# Side-chain substitutions in a minibinder against a DUF4258 protein

The target is a DUF4258 domain-containing protein from Methylotuvimicrobium, or possibly one domain of it.

Target sequence: MIEITANEARRLVRRGIVDSFRINNDSNRIRVFIVIGSEAGHVLNTSYPTIESAQRAIDELNWTGAVVID

Starting binder sequence: SLEPIINDKLVRLLIILVMLIIYDYLEPGKTEDEREELIEDIKNLIKRIKKFIKENKLSKKQRKVAKKLVKILKILLKKVEAGQ

All structures and binding outcomes described here are computational predictions, not experimental measurements.

(1) The first variant makes the binder substitutions L10I and L45V, and the calculation disfavors it. In the starting design, L10 on helix 1 rests against the target's M1 and I2, while L45 on helix 2 only grazes target E8. Both replacements are hydrophobic but branch close to the backbone, which generally suits a helix less well. The variant cannot be placed reliably on the target, so the cause remains open, and the starting design is kept.

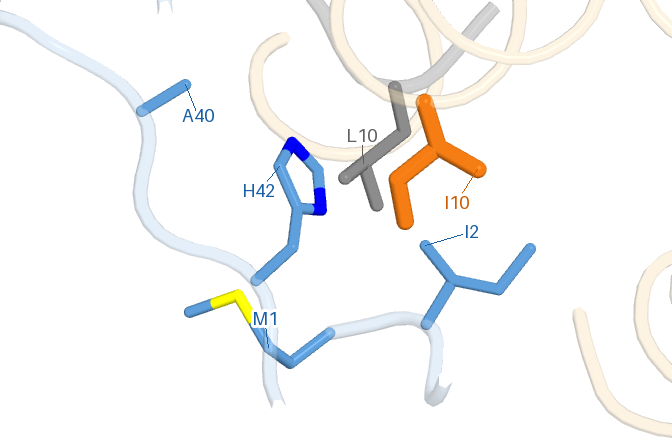
L10I near target M1, I2, A40 and H42, with the old side chain in gray, the new one in orange and target residues in blue. Dashes in these pictures mark polar contacts in a single prediction; some don't hold up in repeat predictions, and the text doesn't count them.

(2) L20E, on helix 1, is strongly favored over the starting design. The leucine lies against the target's R11, L12 and R15. Glutamate gives up the contact with L12 but still lies along both arginines, and it adds a salt bridge to R15. The likely advantage is that it answers a positive charge that leucine cannot. This variant becomes the best design so far.

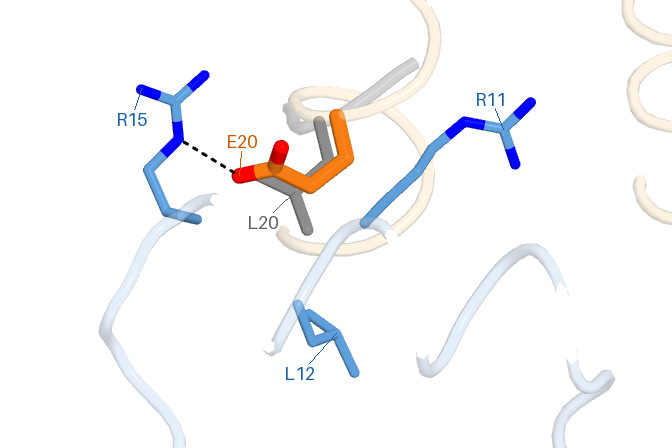
L20E beside target R11, L12 and R15.

(3) Adding L10K and Y23P gives a variant that the calculation favors. Both helix 1 positions keep their partners: K10 touches target M1 and I2, and P23 touches target R15. Elsewhere, binder L13 gains contact with target I4, and binder E20 gains contact with target L12 and a backbone hydrogen bond with R15, while binder K9 no longer packs against target E39. The helix may be settling differently, though neither substitution can be credited alone. Both are carried forward.

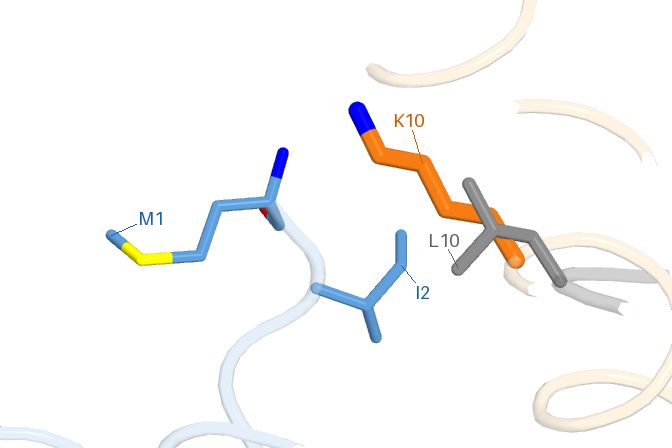
L10K beside target M1 and I2.

(4) D24M with E37D is strongly disfavored. In the best design so far, D24 on helix 1 forms salt bridges with the target's R11, R14 and R15, whereas neutral methionine merely rests against R11. On helix 2, shortening E37 to aspartate removes its hydrogen bond to target N7. Binder E20 and P23 also lose some of their contacts. Either substitution could account for the result, and neither is kept.

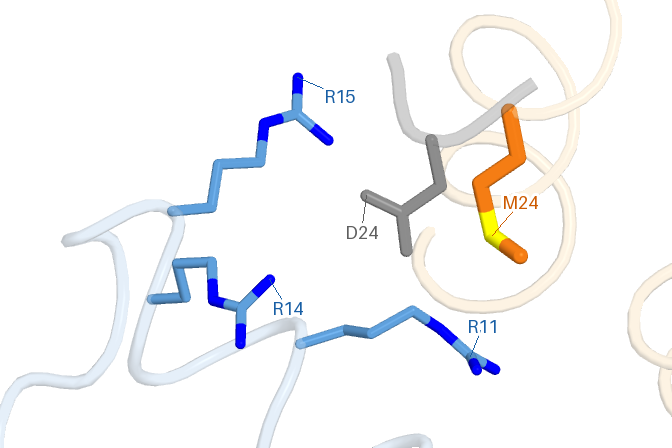
D24M with target R11, R14 and R15.

(5) The next variant carries L38F on helix 2, and the calculation strongly disfavors it. Leucine scarcely reaches target R11. In the variant, the phenylalanine and binder I21 and Y25 all press against that arginine, while binder E20 loses its packing there and binder L13 loses target I4. The larger ring may disturb a better arrangement around R11, so new contacts need not mean improvement. L38 stays.

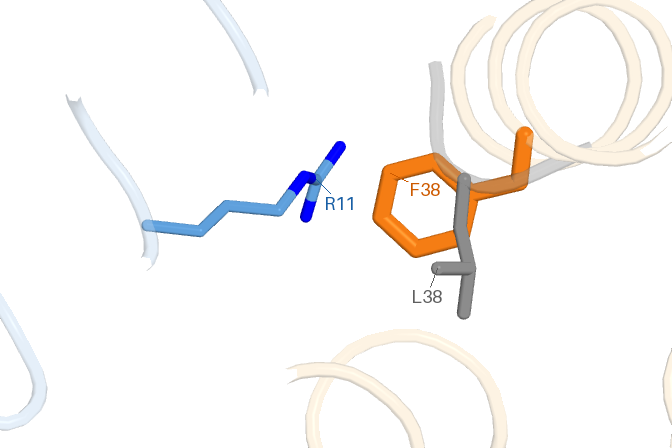
L38F next to target R11.

(6) D41W and R48Y, both on helix 2, are together strongly disfavored. Binder D41 makes a hydrogen bond to target N7 and a salt bridge to R11, and binder R48 bonds to the backbone of target E3 and pairs with E8. Bulky, uncharged aromatic groups cannot reproduce these charge pairs, which plausibly explains why no dependable binding arrangement emerges. The variant is set aside.

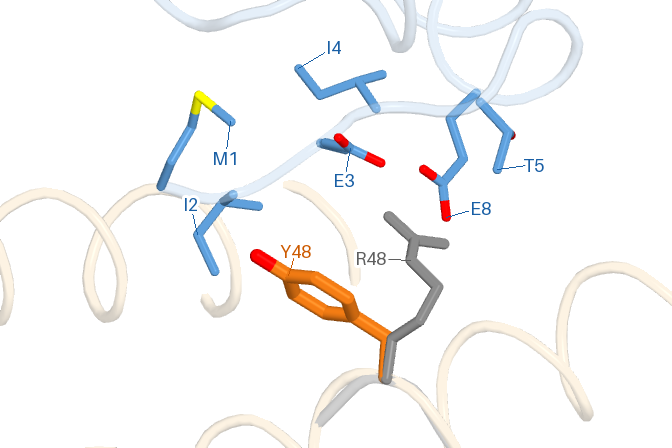
R48Y, overlaid on the earlier design's pose, with target M1, I2, E3, I4, T5 and E8.

(7) L13M is neither favored nor disfavored by the calculation. This helix 1 leucine contacts the target's I2, I4 and H42, and methionine keeps the isoleucines while giving up H42. A flexible hydrophobic side chain of similar size appears to serve about equally well. The best design so far is unchanged.

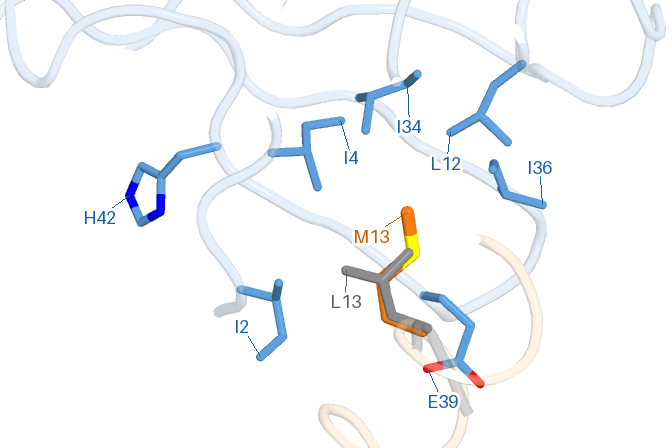
L13M among target residues including I2, I4, I36 and H42.

(8) When D41A is made alone, the calculation strongly disfavors it. Alanine suits a helix, but it has no carboxylate to offer target N7 and R11, and the variant finds no well-defined position on the target. Because nothing else changes and no bulk is added, the result suggests that the polar interactions of binder D41 matter in themselves. The aspartate is retained.

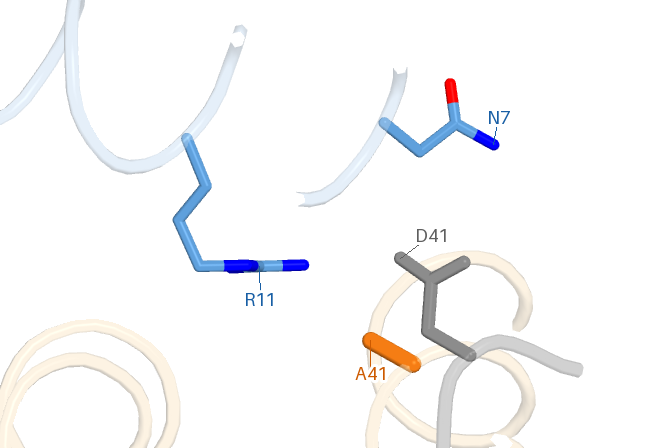
D41A with target N7 and R11.

(9) The pair E20L and K51R is strongly disfavored. Restoring leucine preserves packing against target R11, L12 and R15, but removes the contact with I17 and both the salt bridge and the backbone hydrogen bond with R15. Binder D24 loses its bridge to R15 as well. Position 51 on helix 2 has no lasting target contact with either side chain, so E20L is the likelier cause. Neither substitution is adopted.

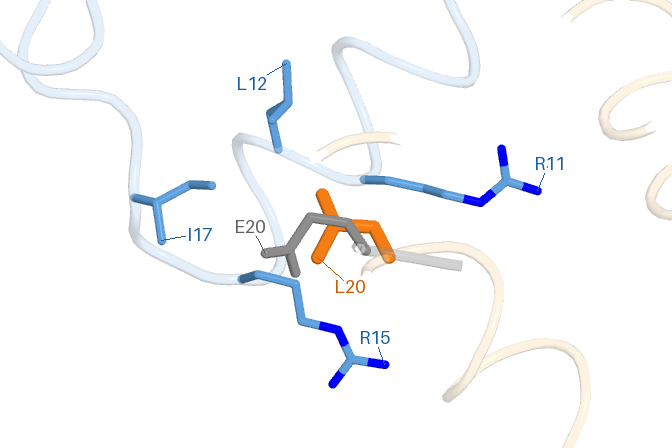
E20L with target R11, L12, R15 and I17.

(10) K10R together with D24E leaves the calculated standing about the same. Binder R10 keeps target I2 but not M1, and binder E24 preserves the salt bridges to target R11, R14 and R15, although binder E20 loses its backbone hydrogen bond. Position 24 seems to tolerate a longer side chain if the negative charge remains. The best design so far keeps K10 and D24.

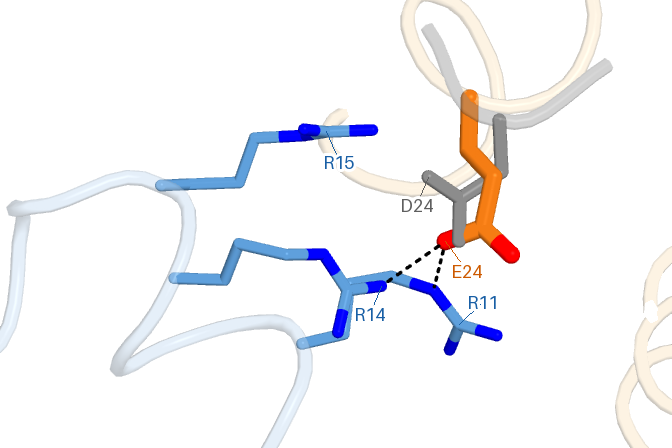
D24E with target R11, R14 and R15.

(11) Combining L13T with L45E produces a strongly disfavored variant. Threonine gains a hydrogen bond to target H42 but loses the hydrophobic contact with I4. At binder position 45, glutamate brings a negative charge close to target E8, where repulsion is expected. The hydrogen bonds from binder E20 to target R15 and from binder D41 to target N7 also disappear. Poorer packing and like charges may both contribute, and the pair is dropped.

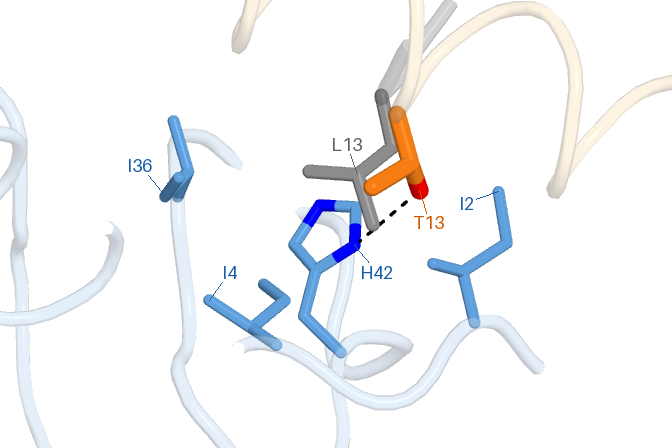
L13T near target I2, I4, I36 and H42.

(12) This variant joins K9R to E20L, and the calculation strongly disfavors it. On helix 1, R9 lies against target E39, which the lysine only brushes, and binder L13 loses target I4. Leucine at position 20 again forfeits the polar interactions with target R15. Read alongside variants 2 and 9, this supports a preference for glutamate there. The best design so far stands.

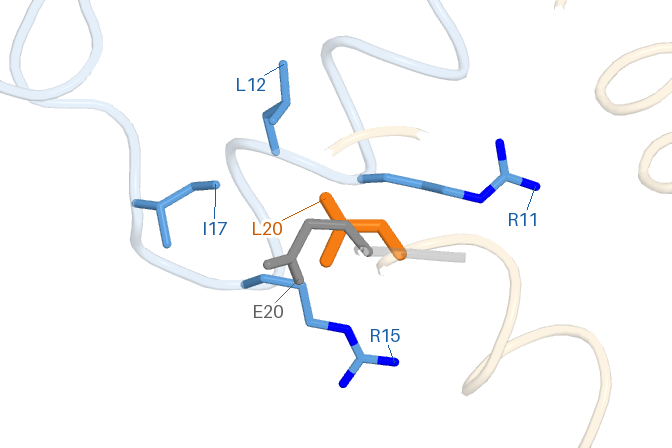
E20L beside target R11, L12, R15 and I17.

(13) R48E reverses a charge on helix 2 and is strongly disfavored. The salt bridge to target E8 and the hydrogen bond to the backbone of E3 give way to a glancing contact with E3. Binder L13 also loses target I4, and binder E20 its backbone hydrogen bond. This acidic part of the target appears to call for a positive hydrogen-bond donor, so the substitution is not kept.

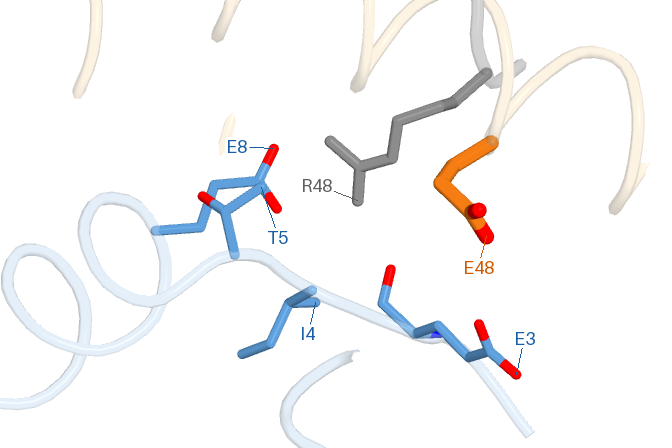
R48E near target E3, I4, T5 and E8.

(14) D24V on its own is disfavored by the calculation. Valine hardly reaches target R11 and R15 and forms none of the aspartate's salt bridges. Packing also thins along helix 1, where binder K10, L17 and E20 lose target M1, L12 and R11, respectively. The missing charge is a likely cause, perhaps compounded by valine's poor fit to a helix. D24 remains.

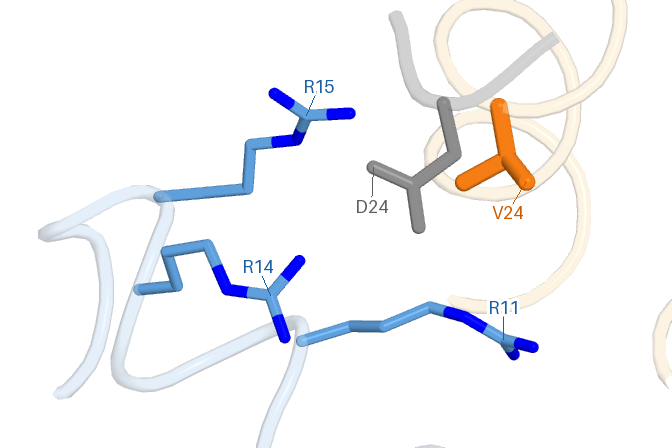
D24V with target R11, R14 and R15.

(15) With F52R accompanying D24V, the variant is strongly disfavored. Binder F52 on helix 2 ordinarily rests on target I2, but this variant yields no trustworthy model of the complex. Since D24V alone does less harm, replacing a hydrophobic ring with a charged side chain probably adds to the loss. Both substitutions are discarded.

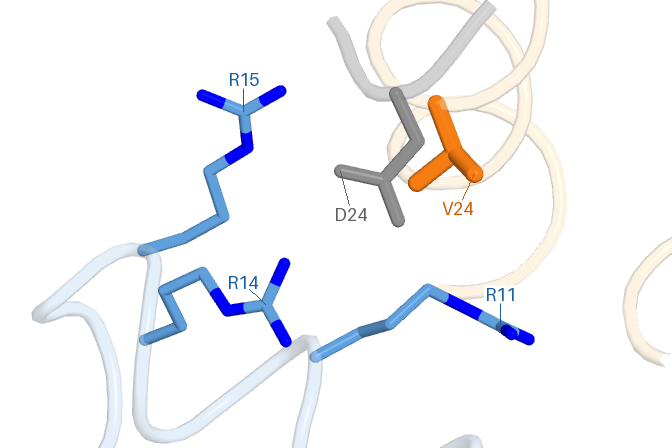
D24V shown against target R11, R14 and R15.

(16) L13M paired with R48K is favored by the calculation. Binder M13 contacts target I2 and I4 but not H42, as in variant 7. Binder K48 keeps the arginine's hydrogen bond to the backbone of target E3 and its salt bridge with E8. L13M alone makes little difference, so the gain points to R48K, by itself or in concert with the methionine. The contacts do not explain lysine's advantage. Both substitutions are carried forward.

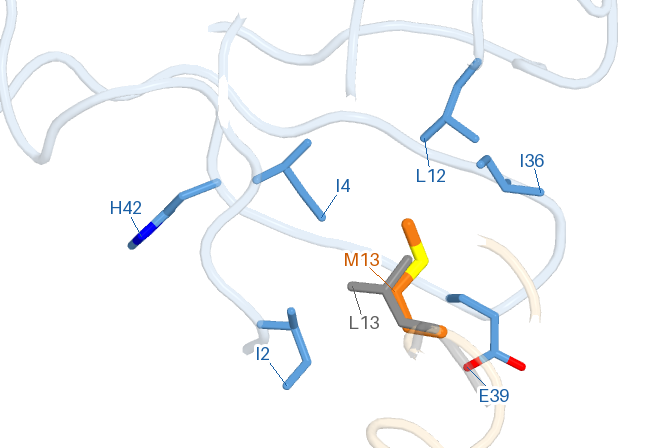
L13M among target I2, I4, L12, I36, E39 and H42.

Variant 16 is the best design overall. It carries L10K, L13M, L20E, Y23P and R48K, its interface is modelled with confidence, and the calculation strongly favors it over the starting design.

Final binder sequence: SLEPIINDKKVRMLIILVMEIIPDYLEPGKTEDEREELIEDIKNLIKKIKKFIKENKLSKKQRKVAKKLVKILKILLKKVEAGQ

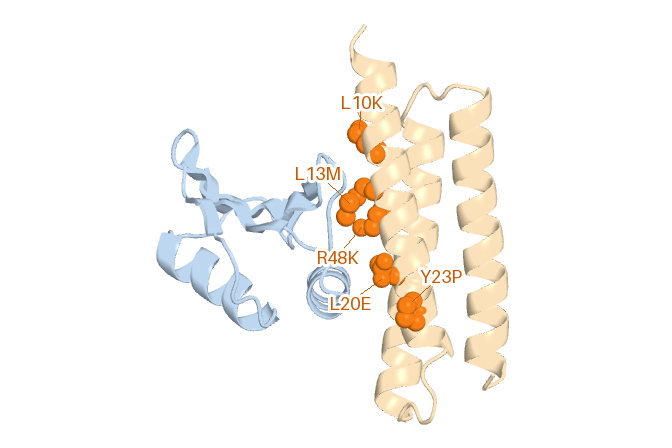
The whole final complex, with the target in pale blue, the binder in pale orange and the side chains that differ from the start as orange spheres.

Against this target, the predictions favor acidic side chains facing the arginines R11, R14 and R15. On the binder, that means glutamate at position 20, aspartate or glutamate at 24, and aspartate at 41, which joins binder E37 in hydrogen bonding to target N7. Opposite target E8 and the backbone of E3, they favor a positive residue at binder position 48, with lysine ahead of arginine when M13 is present.

The favored designs also cover the target's I2, I4, L12 and I36 with hydrophobic side chains: leucine or methionine at binder position 13, supported in the final model by L14, I16 and L17, which are never varied. Binder position 10 accepts the long chain of lysine or arginine against target I2, and position 23 accepts proline against target R15. The predictions argue against removing the binder's charge at 20, 24 or 41, reversing it at 48, or placing phenylalanine at 38. On the less certain evidence of paired substitutions, they also discourage a small polar residue at 13, an acid at 45 and arginine at 52.